# A minibinder against a Halobacillus DUF1878 family protein

The starting design is a 63-residue, three-helix binder set against a largely helical site on a DUF1878 family protein from Halobacillus.

Target: MEREDSYKDLHFQVHLLLNVKEMKHYPFTQMVIKHGLTEAEYLETIRLFEELEHTYEQDQEDGLIDHSPLLIHFAGMLCYKMPVEATIMAMYEENIHPSLTDRLLKLIRI

Starting binder: MEKELIKVAKALGKFRRTAHKFKKSGKPMSEEDKKEFEEKKKEAIEAARENPEGFKEYLKSIQ

This is the structural model for those sequences.
């Protein structure tokens, strides 16, 4: 069926792009593609980080020093297709919310 | 450590299931839904605080 062949070609073309040297600078984007997130799942993930960034800023203004609730919220809300630690690392390396992701990584790694 | 990891896994698992239940519904959360969400989140936070190392290990295990 022509549609089936078109999807196979597209899948191949996407994987060629994932192997281009420049993609090493986009580990979160690669993860989204490799784990097969839909657009809705991707946008939900982006919104989750935006919400957490706002909460992080608010917590800092309030003088809160225990940021483990942010990590718990993230781990609970994150799309099941995405591994928690690897996603945070990938976002940090891609410079997506770097202040927040740096804090979350420190909570995981200490 | 296995007992403590099981406690963290249960608490976080309950919070994850509750969170995804409300996301899947597509409806605004009722006051009862908000209370359930925050209660499960609080339980997960408490479990993680009681066993920080178990929490870190759990997060790595669910990759």
């Amino acid at each position: 069926m022509e549609r089936e062949d078109s999807y196979k070609d597209l899948h191949f073309q996407v994987h060629l792009l994932l192997n281009v040297k420049e993609m090493k600078h986009y580990p979160f984007t690669q993860m989204v593609i490799k784990h097969g997130l839909t657009e809705a799942e991707y946008l939900e993930t982006i919104r989750l980080f935006e919400e957490l960034e706002h909460t992080y800023e608010q917590d800092q203004e309030d003088g809160l020093i225990d940021h483990s609730p942010l990590l718990i919220h993230f781990a609970g809300m994150l799309c099941y297709k995405m591994p928690v630690e690897a996603t945070i690392m990938a976002m940090y390396e891609e410079n997506i919310h770097p202040s927040l992701t740096d804090r979350l990584l420190k909570l995981i790694r200490i | 450590m296995e007992k403590e990891l099981i406690k963290v896994a249960k608490a976080l698992g309950k919070f994850r299931r509750t969170a995804h239940k409300f996301k899947k519904s597509g409806k605004p959360m009722s006051e009862e839904d908000k209370k359930e969400f925050e209660e499960k989140k609080k339980e997960a936070i408490e479990a993680a605080r009681e066993n920080p190392e178990g929490f870190k290990e759990y997060l790595k295990s669910i990759q």

The binder's first helix lies along target I72 to Y80 and reaches E44. Its second helix meets target D66, P69, I72, H73 and M77, while its third helix and tail face target L71, I72, P83, I108 and I110.

All structures and outcomes here are computed, not measured in the laboratory. Each mutant is made from the best binder so far, called the template, and compared with it.

## The polar edges of the interface

Binder K23, in the first helix, rests against target E44 and M77, forming a salt bridge with E44 and a hydrogen bond to the M77 backbone. How does K to S at position 23 affect the favourability of binding?

Prediction: It goes down, and the mutant cannot be placed reliably. Serine is uncharged and probably too short to reach either partner.

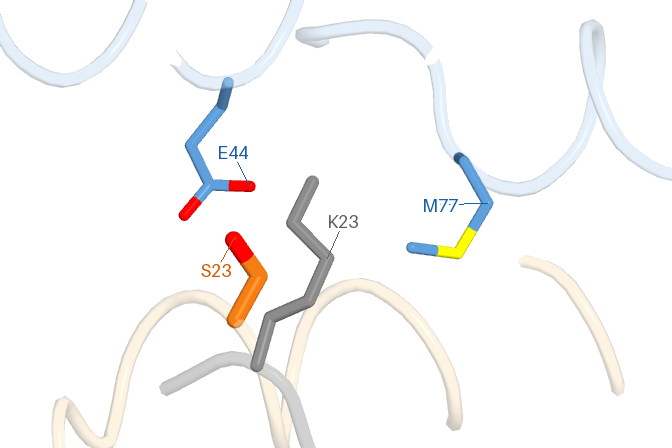
K to S at position 23 near target E44 and M77, with the old side chain gray, the new one orange and target residues blue. Here and below, any dashes link polar atoms that lie close in one sampled model; the text counts only contacts that most of the models share.

Binder K60, in the third helix, only grazes target E85 and I108. True or false: K to Q at position 60 weakens binding?

Prediction: False; binding barely shifts. Glutamine grazes the same residues, and binder K56 gains packing against target I110. The lysine's charge seems to contribute little. The template stays.

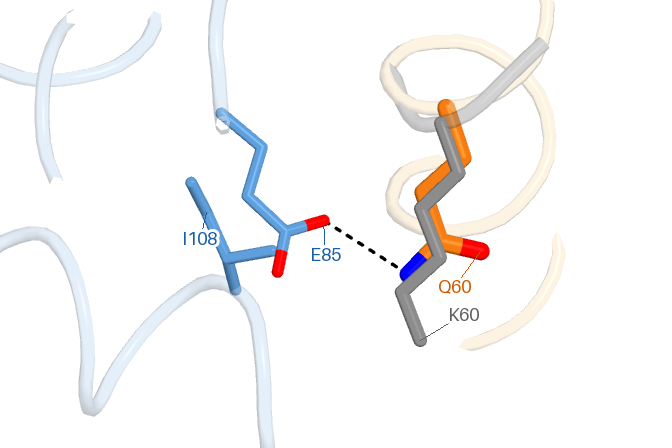
K to Q at position 60, near target E85 and I108.

Besides the light contacts of K60, binder I62 in the tail brushes target V84. Is binding tighter or looser with K to D at position 60 and I to Y at position 62 together?

Prediction: Much looser, with no dependable pose. Aspartate might repel target E85, or tyrosine might crowd V84, but the two effects cannot be separated.

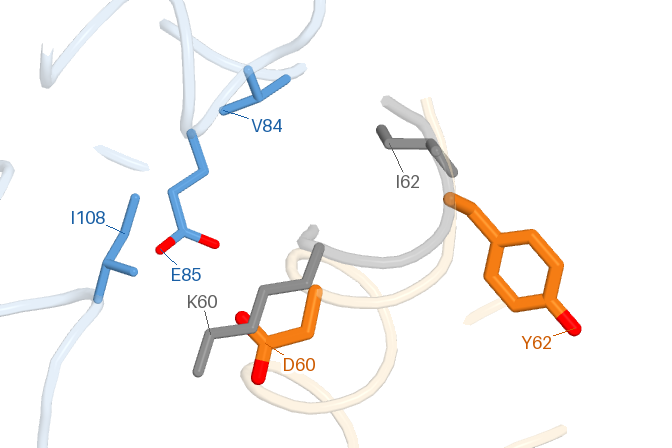
K to D at position 60 and I to Y at position 62, near target V84, E85 and I108.

Binder R49, in the second helix, forms a salt bridge with target D66. Which binds more strongly, the template or a mutant with R to K at position 49?

Prediction: Neither; they look equivalent. Lysine keeps the bridge, and binder L12 gains packing against target I72. Either positive side chain appears to serve, and the template keeps arginine.

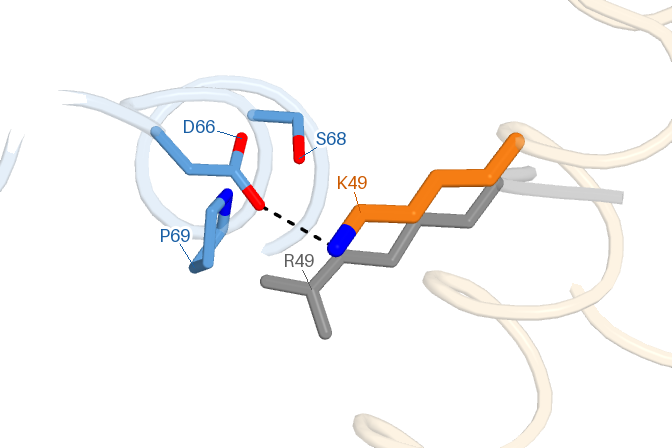
R to K at position 49, near target D66, S68 and P69.

## The face from target I72 to Y80

Binder A44, in the second helix, lies just within reach of target I72. Would dropping A to M at position 44 from the panel mean missing a better binder?

Prediction: No; binding declines, and the pose becomes uncertain. There may be too little room for methionine beside I72.

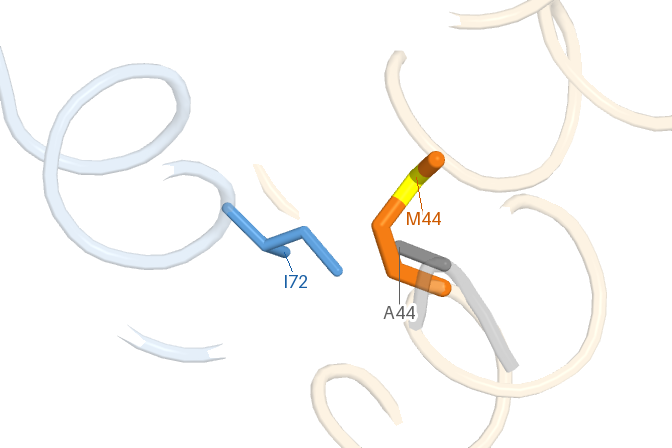
A to M at position 44, near target I72.

Binder F15, in the first helix, packs against target I72, H73 and G76. What does F to Y at position 15 do to the favourability of binding?

Prediction: It goes down, and no reliable pose emerges. Glycine lets a ring lie close to the target helix, where an added hydroxyl may lack space or a hydrogen-bond partner.

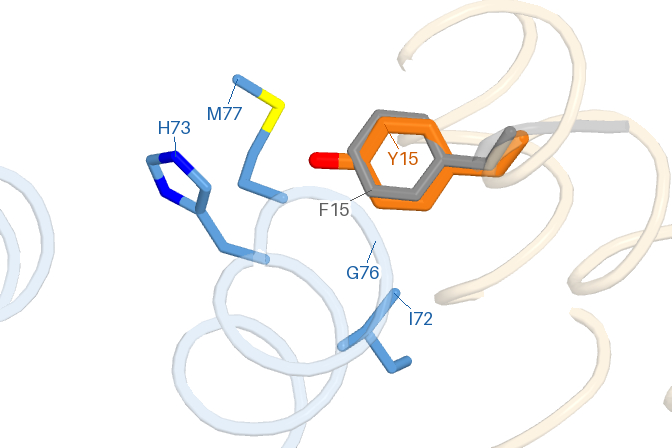
F to Y at position 15, near target I72, H73, G76 and M77.

Binder L12 skims target I72 and A75, one helical turn from F15 and its contacts. True or false: L to S at position 12 with F to L at position 15 makes a weaker binder?

Prediction: True, it becomes weaker, and its placement is uncertain. Both replacements shrink the nonpolar surface facing I72, a plausible cause, though neither is tested alone.

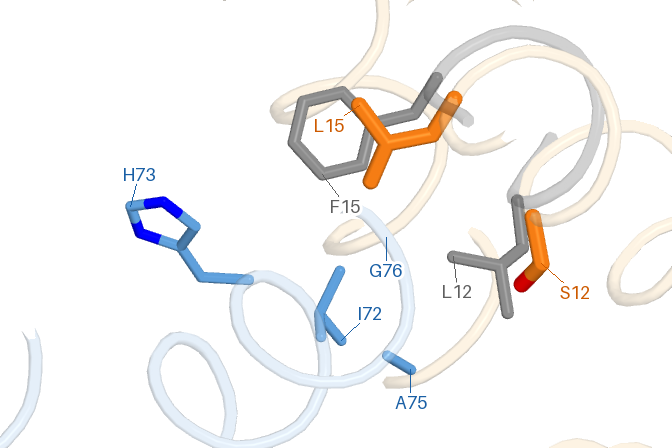
L to S at position 12 and F to L at position 15, near target I72, H73, A75 and G76.

Binder K23 holds target E44 and M77, while binder R49 pairs with target D66. Tighter or looser after K to A at position 23 plus R to K at position 49?

Prediction: Much looser, with no trustworthy pose. Since lysine at 49 is tolerated alone, suspicion falls on alanine, which can form neither of the polar bonds of K23.

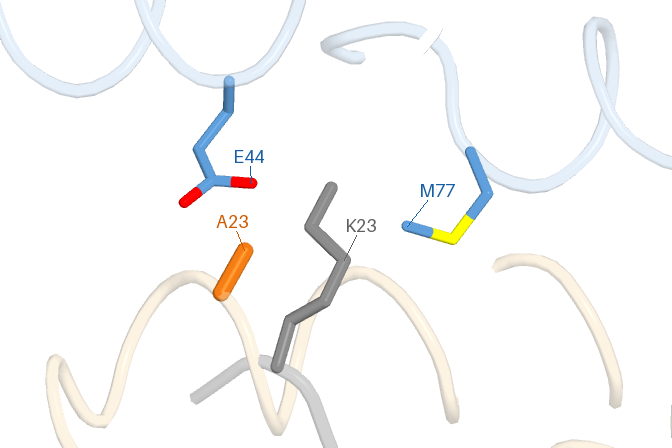
K to A at position 23, near target E44 and M77.

Now take K to A at position 23 alone, again changing the binder's partner for target E44 and M77. Does mutant or template bind more strongly?

Prediction: The template does, and the mutant has no reliable pose. Losing this lysine is enough to hurt, although the contacts do not explain why the double mutant falls further.

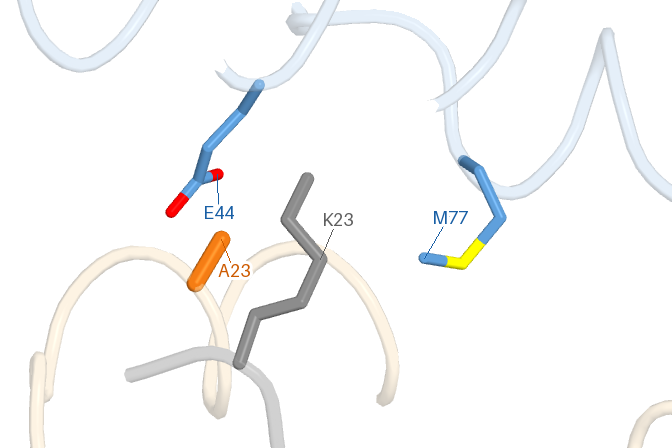
K to A at position 23 alone, near target E44 and M77.

Binder R16, in the first helix, lies against target A75, G76 and Y80. Would skipping R to F at position 16 mean overlooking a better binder?

Prediction: No, it binds about the same, so the template stays. Phenylalanine keeps A75 and G76 but loses Y80. Binder H20 loses its hydrogen bonds and K56 its packing on target I108, while binder L12, A19 and Q63 gain contacts with target I72, G76 and V84 respectively. Gains and losses may cancel.

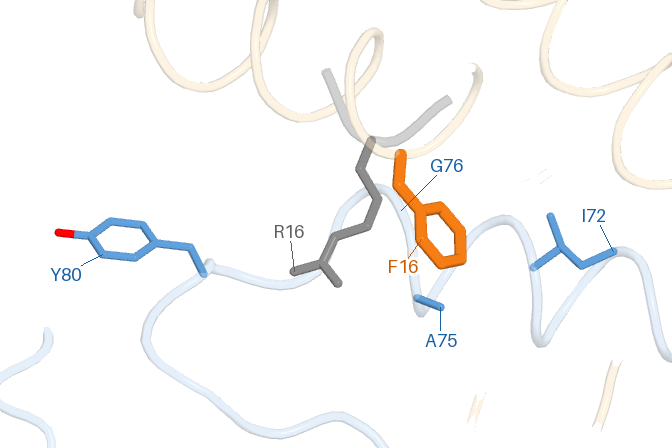
R to F at position 16, near target I72, A75, G76 and Y80.

## The binder's ends and its first and third helices

Binder E2, at the amino terminus, has no lasting contact with the target. How does the favourability of binding respond to E to S at position 2?

Prediction: It goes up, and this mutant becomes the template. Serine makes no lasting contact either. Far away, binder I62 settles against target V84, and binder K56 shifts its packing from target I108 to I110. No direct contact explains the gain.

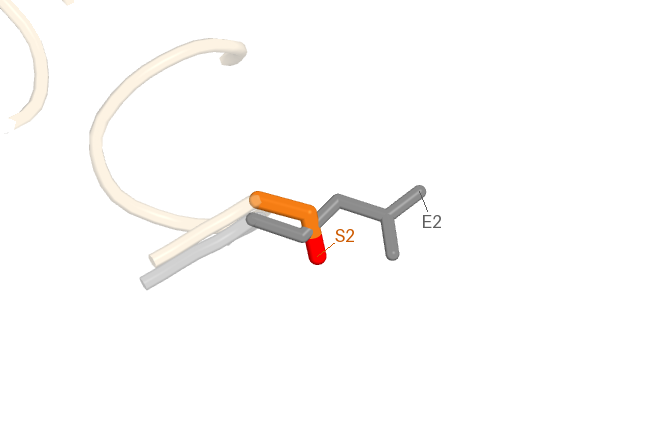
E to S at position 2, with no target residue close enough to show.

Binder F55, in the third helix, packs against target L71 and I72. True or false: F to L at position 55 weakens binding?

Prediction: False; binding strengthens, and the replacement is carried forward. Leucine packs only on I72, but binder L12 now also meets that residue, and binder K56 and L59 meet target I108. A smaller nonpolar side chain may let its neighbours settle closer.

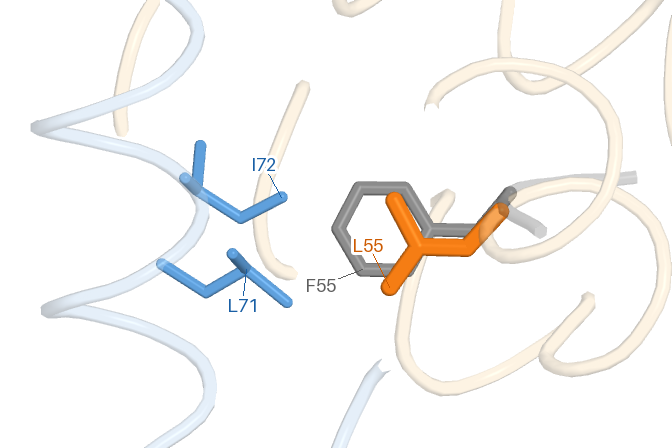
F to L at position 55, near target L71 and I72.

In this template, binder K23 still bridges to target E44 and bonds to the M77 backbone. Is binding tighter or looser after K to Q at position 23?

Prediction: Much looser. Glutamine hydrogen-bonds to the backbone of target M77, L78 and Y80, but the salt bridge is gone. Binder R16 gains a bond to target A75 while losing its packing on G76 and Y80, and binder H20 loses its bond to G76. Neutral hydrogen bonds apparently cannot substitute for the charge pair.

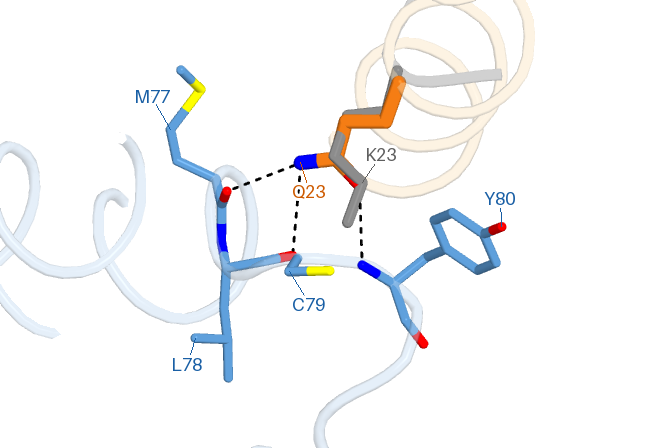
K to Q at position 23, with the old binder laid onto the new pose, near target M77, L78, C79 and Y80.

Binder I62 now rests on target V84. Rank I to L at position 62 against the template: which binds more strongly?

Prediction: The mutant appears stronger and becomes the template. Leucine also packs on V84, and binder R16 gains a hydrogen bond to the target A75 backbone. Moving the side chain's branch point outward may ease the fit, though the local contacts show no clear cause.

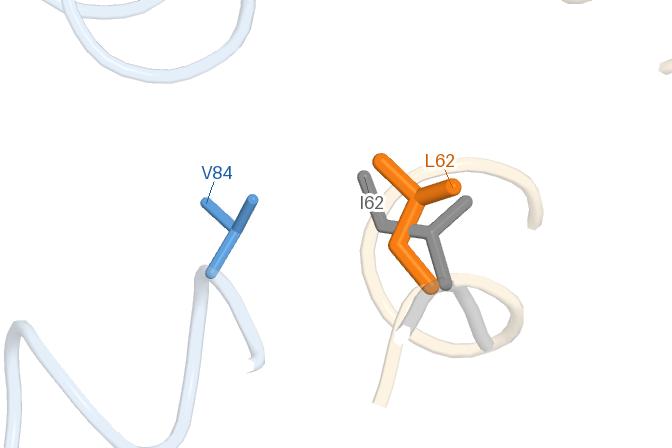
I to L at position 62, near target V84.

## The target's Y80 loop and V84 patch

Binder H20 hydrogen-bonds to the backbone of target G76 and L78 and packs against C79 and Y80. Binder L59 sits against target L71, V84 and I108. Would discarding a mutant with H to A at position 20 and L to V at position 59 mean losing a better binder?

Prediction: No; binding declines. Alanine has no lasting target contact, and binder R16 and F37 lose packing on target Y80 and H73 respectively. Valine keeps all of leucine's partners, so the missing histidine is the likelier cause, though it is not isolated.

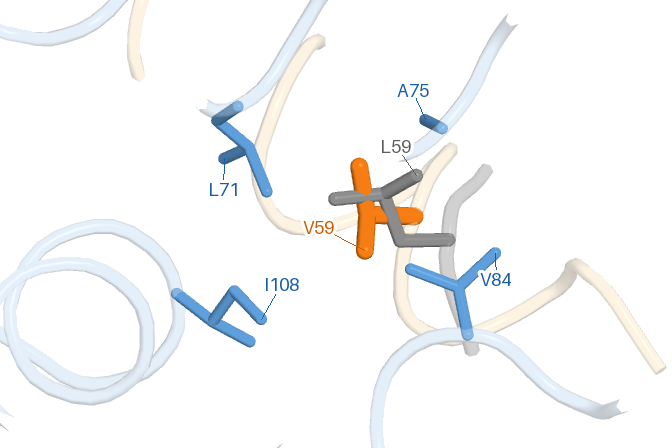
L to V at position 59, near target L71, A75, V84 and I108.

With leucine now at 62, binder K23 retains its hold on target E44 and M77. How does K to Q at position 23 affect the favourability of binding in this template?

Prediction: It goes down sharply. Glutamine keeps only the M77 backbone bond, while binder R16 and H20 lose part of their grip on target G76, C79 and Y80. The E44 salt bridge may help position this whole stretch of helix.

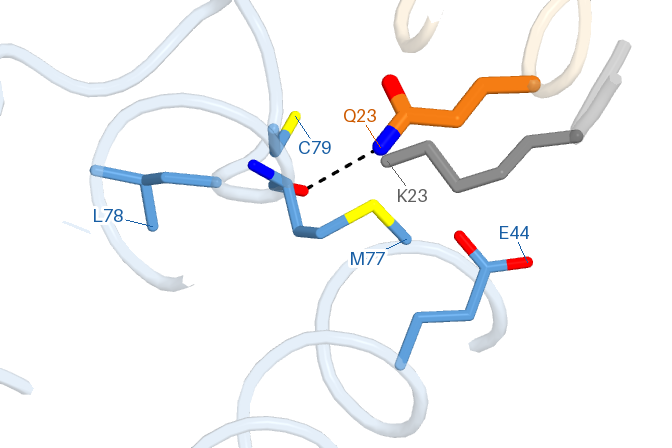
K to Q at position 23, near target E44, M77, L78 and C79.

Binder R16 packs against target G76 and Y80 and hydrogen-bonds to A75 and Y80. True or false: R to W at position 16 makes a weaker binder?

Prediction: True, far weaker, with no dependable pose. Phenylalanine is tolerated here in an earlier template, so tryptophan's greater bulk may be the problem, or arginine's hydrogen bonds may now matter more.

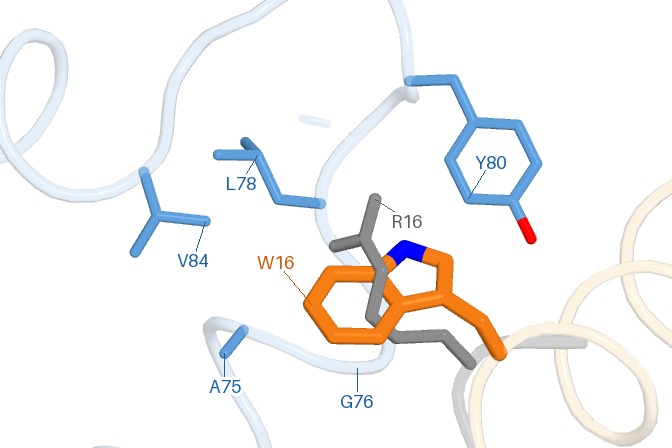
R to W at position 16, with the mutant laid onto the template's pose, near target A75, G76, L78, Y80 and V84.

Binder L59 packs against target L71, V84 and I108, while binder K60 only brushes target E85. Tighter or looser with L to V at position 59 and K to R at position 60?

Prediction: Tighter, and both replacements enter the template. Valine keeps the same partners, while arginine packs against I108 and hydrogen-bonds to its backbone. Binder L55 gains packing on target L71, and binder L62 forms a backbone-to-backbone bond with V84. Binder K23 loses packing on target E44 but keeps the bridge. Arginine's reach and valine's compactness may both help; neither is tested alone.

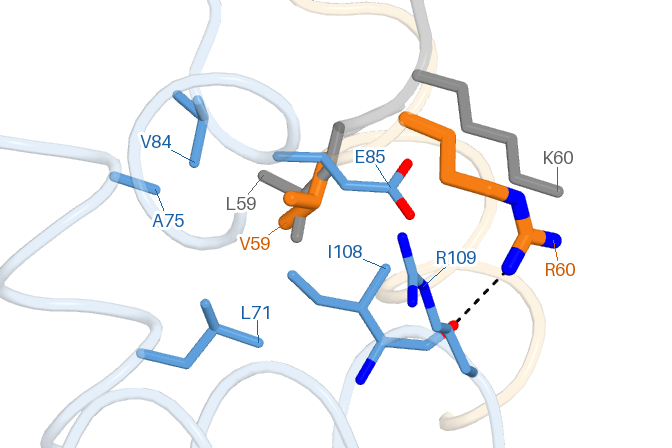
L to V at position 59 and K to R at position 60, near target L71, A75, V84, E85, I108 and R109.

Binder L62 now holds target V84 through both packing and a backbone hydrogen bond. Which binds more strongly, the template or a mutant with L to E at position 62?

Prediction: The template, by a wide margin. Glutamate loses both V84 contacts and merely grazes target P83, though binder V59 gains packing on target E85. A negative charge probably suits neither the nonpolar V84 nor the acidic E85 beside it.

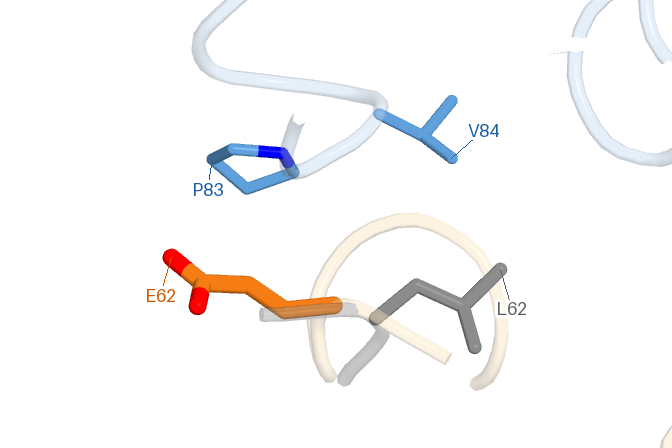
L to E at position 62, near target P83 and V84.

## The whole interface

The best design carries S2, L55, V59, R60 and L62. It is predicted to bind far better than the starting design, and its interface is modelled with confidence.

Final binder: MSKELIKVAKALGKFRRTAHKFKKSGKPMSEEDKKEFEEKKKEAIEAARENPEGLKEYVRSLQ

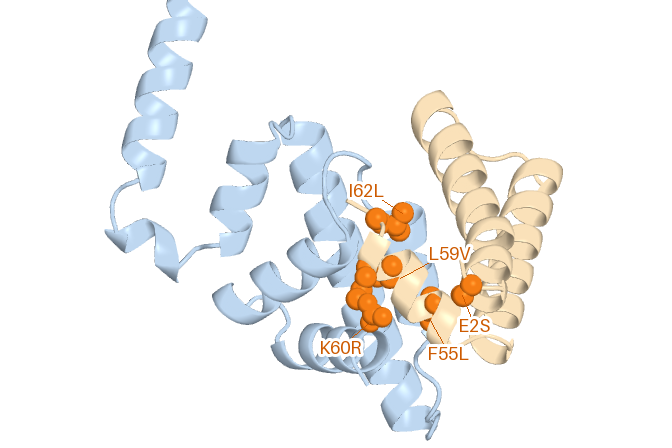
The final complex, with the target pale blue, the binder pale orange and side chains that differ from the start shown as orange spheres.

Along the binder's first helix, the predictions favor lysine at 23 to pair with target E44, phenylalanine at 15 over target I72 and G76, and probably histidine at 20 to bond with the target backbone. Arginine at 16 reaches target A75 and Y80, although phenylalanine is tolerated in the starting design. In the second helix, alanine suits position 44, and either arginine or lysine at 49 pairs with target D66.

Against target L71, V84 and I108, the predictions favor modest aliphatic side chains: binder L55 and L62, and V59 combined with R60. They also prefer serine to glutamate at 2, for no evident reason. They argue against serine, alanine or glutamine at 23, tyrosine at 15, tryptophan at 16, methionine at 44 and glutamate at 62.